User: The target is 50S ribosomal protein L29 from Acidobacteriota: MARGWESKAVEDQINEADARARLNQSSRDELSPQERERLKRLESLKLSRARTLDQLEGVTNPAYREMLKRTLRALETEIEWLG

The starting design is a 94-residue minibinder: SSEELKAKVDEILDKITLVVLIDPDREKREEGAEKIREAYQKEPELSDELKDALDEYADFLVQMRNEYGDPRYASDEDFDKYDEIENRIEELAQ

Backbone model:
Amino acid sequence: MARGWESKAVEDQINEADARARLNQSSRDELSPQERERLKRLESLKLSRARTLDQLEGVTNPAYREMLKRTLRALETEIEWLG
Amino acid sequence: SSEELKAKVDEILDKITLVVLIDPDREKREEGAEKIREAYQKEPELSDELKDALDEYADFLVQMRNEYGDPRYASDEDFDKYDEIENRIEELAQ
Repeated sequence: MARGWESKAVEDQINEADARARLNQSSRDELSPQERERLKRLESLKLSRARTLDQLEGVTNPAYREMLKRTLRALETEIEWLG
Repeated sequence: SSEELKAKVDEILDKITLVVLIDPDREKREEGAEKIREAYQKEPELSDELKDALDEYADFLVQMRNEYGDPRYASDEDFDKYDEIENRIEELAQ
């Protein structure tokens, strides 16, 4: 069992990785709360757009297709405004 | 002009559709639809009949989303009703 000999060197590597992770996290978190909320909403809208596009590929009902086309247009407009 | 009215109505329909069909939270869907209603109810360019039809559109979408969760599961009768409401709005926006 390698209990004693893996001690300090391994801990230093782990602490260094943790510091680097926190530094990367801090750099991303320098965005204002408003900017972070905007980016979160933008990402959510892009996922909804992808889902709506997938639904359009499979739909045959004309009224549902029109509903999905309107949904897609609304998503694209909102994404453009946030981007 | 008739083209300007149609464009404004399409923007309202797009906003309602986005809020009601995309937001997963029932309370947020209903609140969002109500805020949009408050705005178009004040628009002098929209006739009372058109405002009533927009209310019907919003209420129907909320009902569909609450009943089915995902509109893809709605009945053919529900989709026929959707089309009927949208066609009525297009007629009123001319």

Where do they meet?

Expert: Mainly along the target's helical stretch from Ala63 to Glu78. The binder's first helix lies against target Met67, Arg70 and Ala74, while its fourth helix and the preceding loop gather around target Tyr64 and Met67. All structures and binding outcomes here are computed predictions, not measurements.

User: Call the best design at each point the parent. Does Thr17Asp leave binding unchanged?

Expert: No, predicted binding goes down. Thr17, in the binder's first helix, rests against target Arg70 and Thr71. Aspartate keeps only the arginine contact and forms no salt bridge, so its charge may be partly buried without compensation.

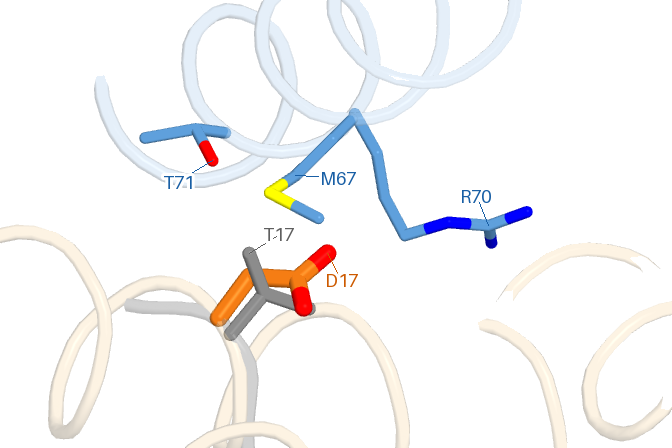
Thr17Asp, with the old side chain gray, the new one orange, and target Met67, Arg70 and Thr71 blue. The close-ups each come from a single predicted structure, whose polar contacts are dashed; the text goes by what most predictions agree on, which may be fewer bonds.

User: Claim: the Leu21Pro variant is a better binder than the parent. Agree or disagree?

Expert: Disagree; it is predicted to bind far worse. The leucine touches target Met67, whereas the proline variant has no reliable placement on the target. Proline lacks a backbone amide hydrogen and probably distorts the first helix.

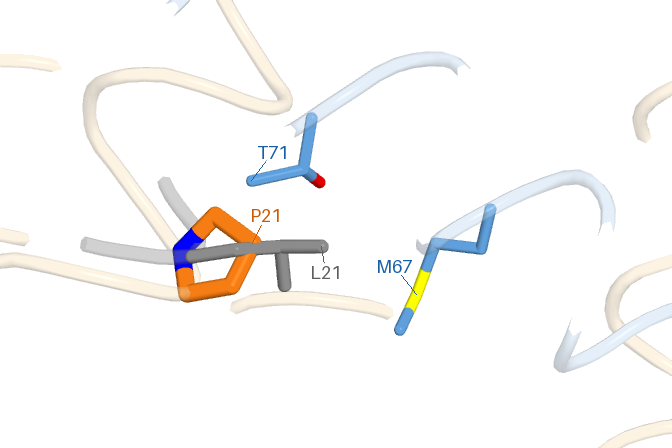
Leu21Pro beside target Met67 and Thr71.

User: Does Leu13Phe bring about stronger binding than the parent's?

Expert: No, modelled binding weakens sharply. Either side chain meets target Arg70 from the first helix, but binder Asp14 loses target Ala74 and binder Thr17 loses target Arg70. The larger ring may keep these neighbors from seating closely.

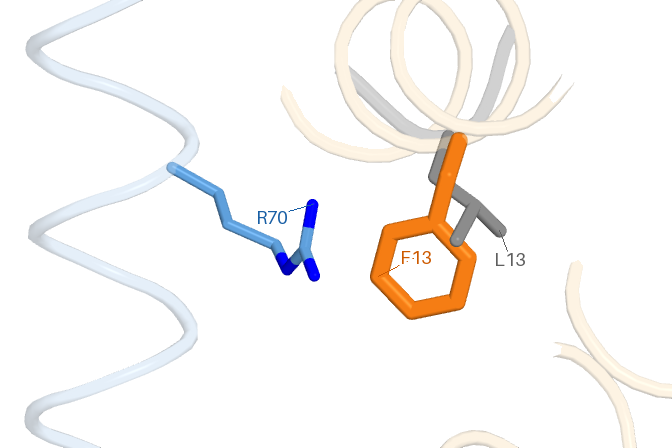
Leu13Phe at target Arg70, with the old binder overlaid on the new pose.

User: I'm curious whether Thr17Phe leaves the target bound more firmly.

Expert: No, far less firmly in the prediction. Threonine fits against target Arg70 and Thr71, but with phenylalanine no dependable arrangement emerges. The space is probably too tight for a ring.

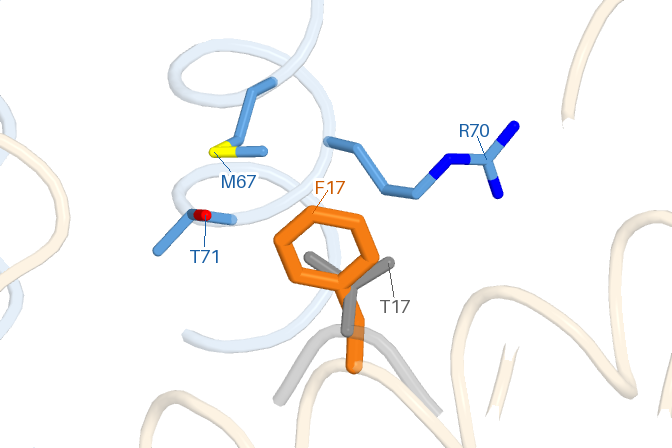
Thr17Phe near target Met67, Arg70 and Thr71.

User: Would you keep the Arg72Leu variant or drop it?

Expert: Drop it; predicted binding suffers. In this binder loop, both residues lean on target Tyr64 and make a backbone hydrogen bond with it. The cost may be indirect, since binder Ile22 loses target Thr71 and binder Phe79 loses target Asn61.

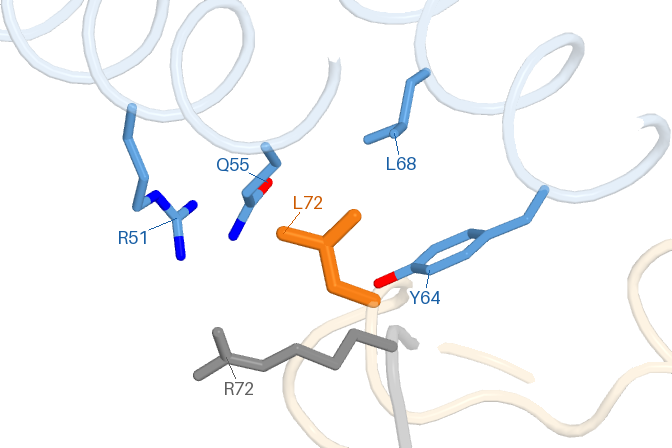
Arg72Leu with target Arg51, Gln55, Tyr64 and Leu68.

User: Can Met64Leu be regarded as beneficial for engaging the target?

Expert: Yes, it is predicted to be beneficial, and this variant becomes the parent. The methionine, in the binder's third helix, presses against target Met67, which leucine only grazes. Binder Asp14, Thr17 and Tyr82 gain packing against target Arg73, Met67 and Ala63, respectively, while the first helix gives up some contact with target Thr71, Ala74 and Leu75. The shorter side chain may let the interface settle differently.

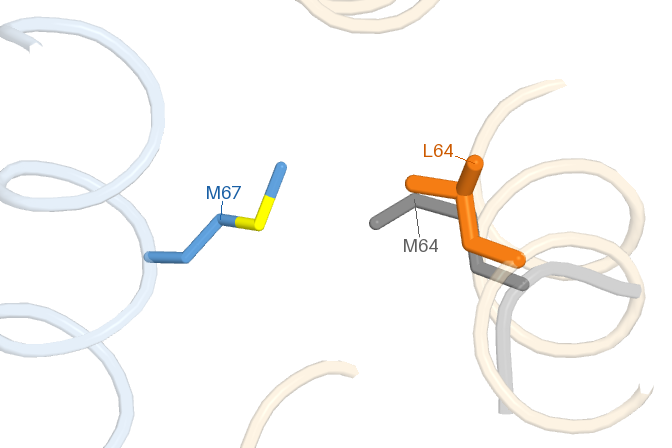
Met64Leu next to target Met67.

User: Does Arg72Lys leave this new parent's binding unchanged?

Expert: No, computed binding goes down. Lysine retains the contact with target Tyr64 and adds a backbone hydrogen bond. The first helix, however, trades packing at target Met67, Arg70 and Arg73 for Thr71, Ala74 and Glu78. This partly reverses the shift seen with Met64Leu, which may explain the loss.

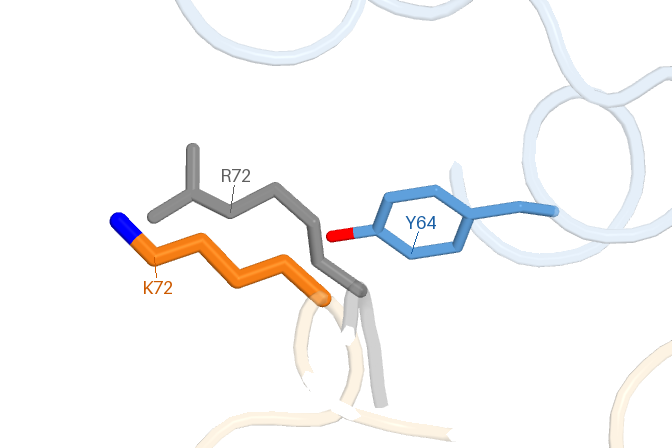
Arg72Lys beside target Tyr64.

User: Claim: Thr17Leu makes a better binder than the parent. Agree or disagree?

Expert: Disagree; it is expected to bind worse. Threonine now touches target Met67 and Arg70, while leucine reaches only the arginine. Binder Asp70 also loses its hydrogen bond to target Tyr64, though the first helix gains contacts around target Ala74. Taken with aspartate and phenylalanine, this suggests the position suits something small and uncharged.

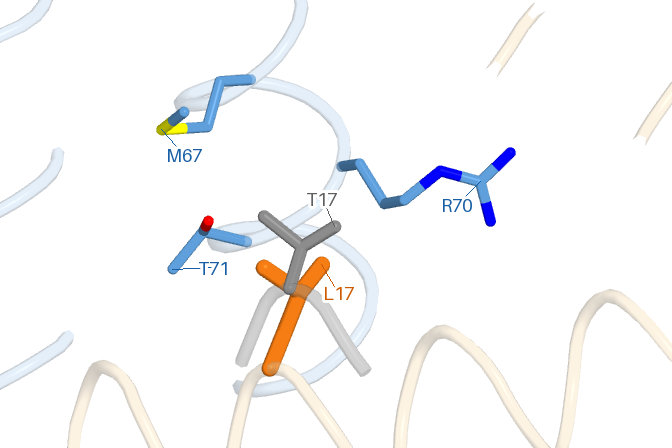
Thr17Leu with target Met67, Arg70 and Thr71.

User: Does Asp70Leu bring about stronger binding?

Expert: No, predicted binding weakens. The binder's loop aspartate hydrogen-bonds to target Tyr64, whereas leucine finds no lasting contact. Losing that polar link is a plausible cause, though the first helix's contacts also rearrange.

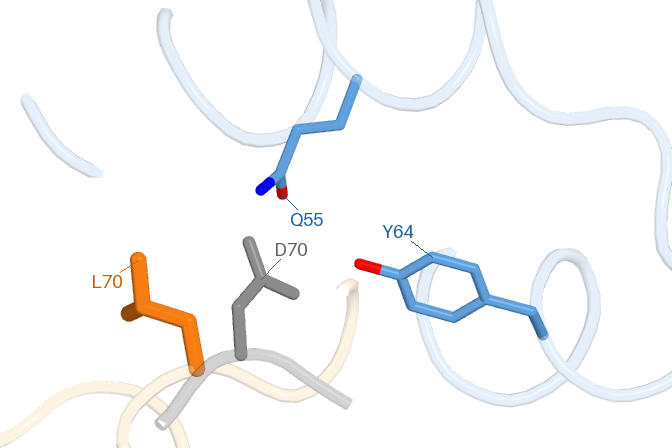
Asp70Leu near target Gln55 and Tyr64.

User: I wonder whether Tyr82Glu holds the target more firmly than the parent does.

Expert: No, much less firmly, as modelled. The tyrosine, in the fourth helix, covers target Ala63 and Met67; the glutamate variant yields no trustworthy complex. An acid probably substitutes poorly on that nonpolar patch and may repel nearby target Glu66.

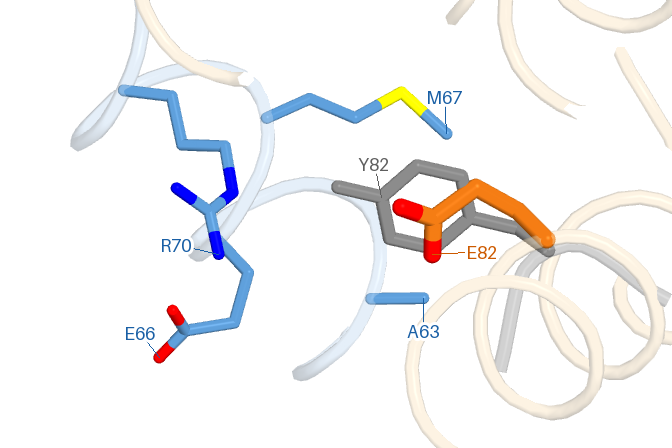
Tyr82Glu overlaid on the parent's pose, with target Ala63, Glu66, Met67 and Arg70.

User: Would you keep Glu86Lys or drop it?

Expert: Keep it; predicted binding improves, and it joins Met64Leu in the parent. The fourth-helix glutamate forms a salt bridge with target Arg70 but sits close to the like charge of target Glu66. Lysine instead lies against that glutamate and pairs with it, probably turning repulsion into attraction. Binder Tyr82 also gains packing and a hydrogen bond there, although binder Glu90 now brings its own negative charge close.

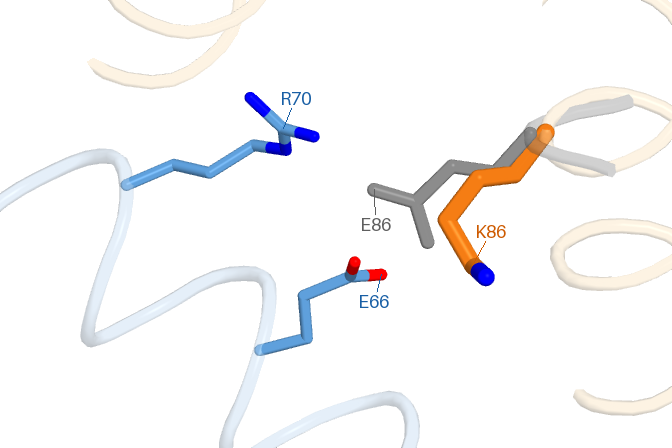
Glu86Lys with target Glu66 and Arg70.

User: Can Leu13Asp be regarded as beneficial?

Expert: No, it is predicted to be strongly detrimental. Aspartate keeps leucine's contact with target Arg70 and adds a salt bridge, but the binder shifts, exchanging first-helix packing at target Met67, Arg70 and Arg73 for Thr71, Ala74 and Glu78. A charge pair apparently cannot replace leucine's nonpolar fit.

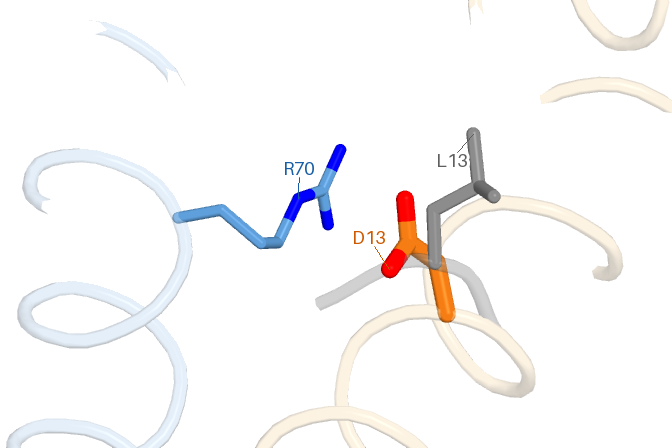
Leu13Asp beside target Arg70.

User: With Glu86Lys in place, does Arg72Lys leave binding unchanged?

Expert: Yes, predicted binding is about unchanged, and the parent keeps arginine. Both residues rest on target Tyr64. This time the first helix's contacts stay put, suggesting that the replacement's cost depends on the surrounding design.

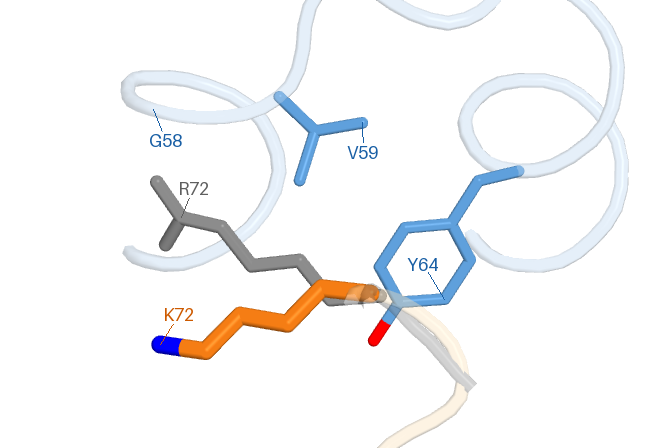
Arg72Lys with target Gly58, Val59 and Tyr64.

User: Claim: the Tyr82Phe variant binds better than the parent. Agree or disagree?

Expert: Disagree; it is computed to be about equal, so tyrosine stays. Phenylalanine gives up the hydrogen bond to target Glu66 but still covers target Ala63, Glu66 and Met67. Set beside Tyr82Glu, this suggests that the ring matters more than the hydroxyl.

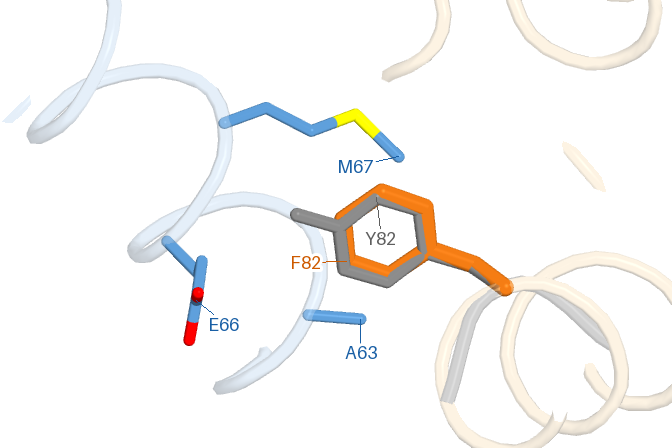
Tyr82Phe at target Ala63, Glu66 and Met67, with the old binder overlaid on the new pose.

User: Does Asp23Asn bring about stronger binding?

Expert: No; predicted binding roughly matches the parent's, and the replacement is not carried forward. Neither residue at this loop position touches the target consistently. Binder Leu64 gains contact with target Met67, to no evident benefit.

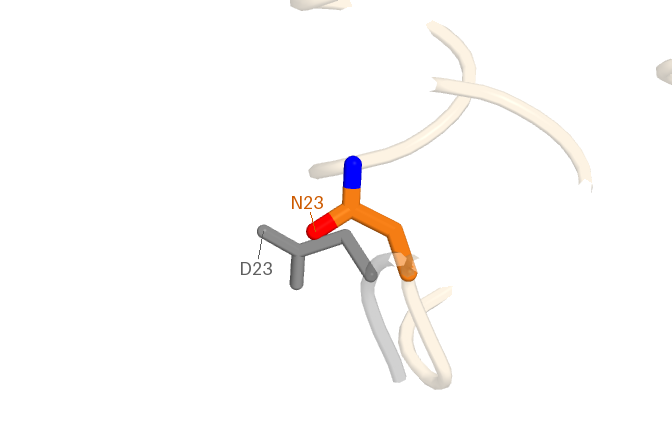
Asp23Asn, with no target residue close enough to show.

User: I'm curious whether Leu13Glu leaves the target bound more firmly.

Expert: No, far less firmly, according to the prediction. Like leucine, glutamate lies along target Arg70, and it adds a salt bridge, so the contacts do not explain the drop. Stripping water from a charged group may cost more than the pairing returns.

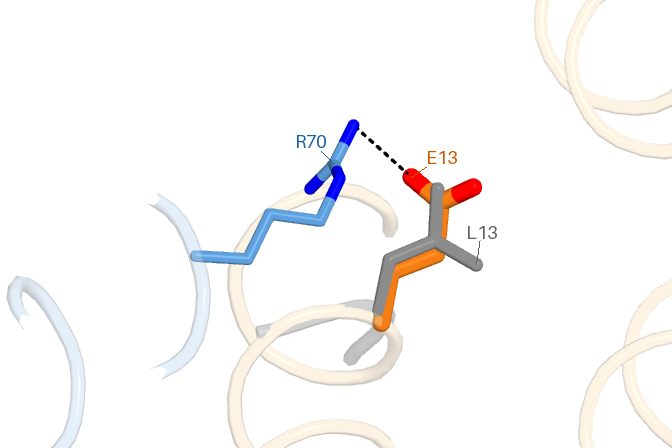
Leu13Glu next to target Arg70.

User: Would you keep the Leu13Lys variant or drop it?

Expert: Drop it; modelled binding suffers, though less than with the acids. Lysine preserves the contact with target Arg70 but puts like charges together, and binder Lys86 loses its packing and salt bridge with target Glu66. Neither charge seems to suit this position.

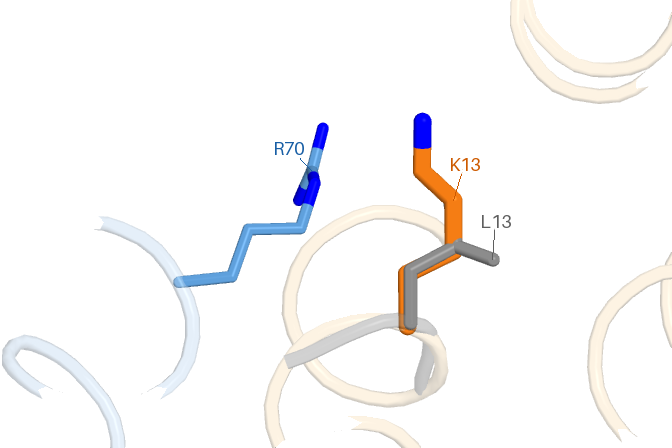
Leu13Lys beside target Arg70.

User: Which design comes out best overall?

Expert: Met64Leu+Glu86Lys, which is predicted to bind far better than the start and has a confidently modelled interface: SSEELKAKVDEILDKITLVVLIDPDREKREEGAEKIREAYQKEPELSDELKDALDEYADFLVQLRNEYGDPRYASDEDFDKYDEIKNRIEELAQ

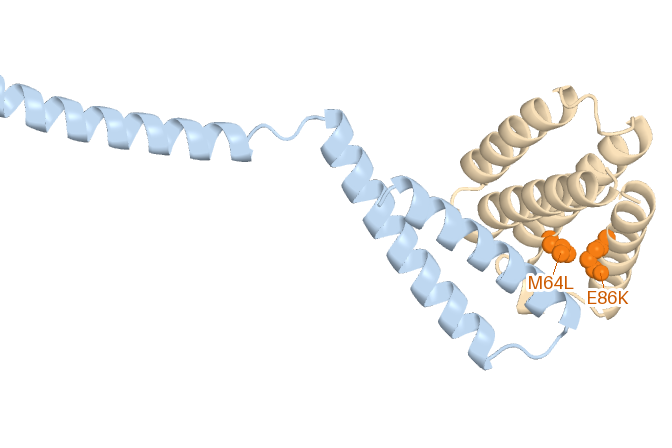
The final complex, with the target pale blue, the binder pale orange, and the Met64Leu+Glu86Lys side chains as orange spheres.

User: What does this target want from a binder?

Expert: The predictions favor nonpolar cover for target Met67, bordered by matched charges. Binder Leu21, Leu61, Phe79 and an aromatic ring at 82 supply that cover, with a small, neutral threonine at 17 and leucine preferred over methionine at 64. Binder Leu13 lies along target Arg70, while binder Leu18 and Ile22 extend the packing.

Around the edge, binder Asp10 and Asp14 pair with target arginines, though no variant tests them. The predictions favor lysine at binder position 86, facing target Glu66, and the binder loop's Asp70 and Arg72 against target Tyr64.

They argue against proline at binder position 21, bulk or an acid at 17, leucine at 70 or 72, glutamate at 82, and a ring or either charge at 13, even where that charge makes a salt bridge.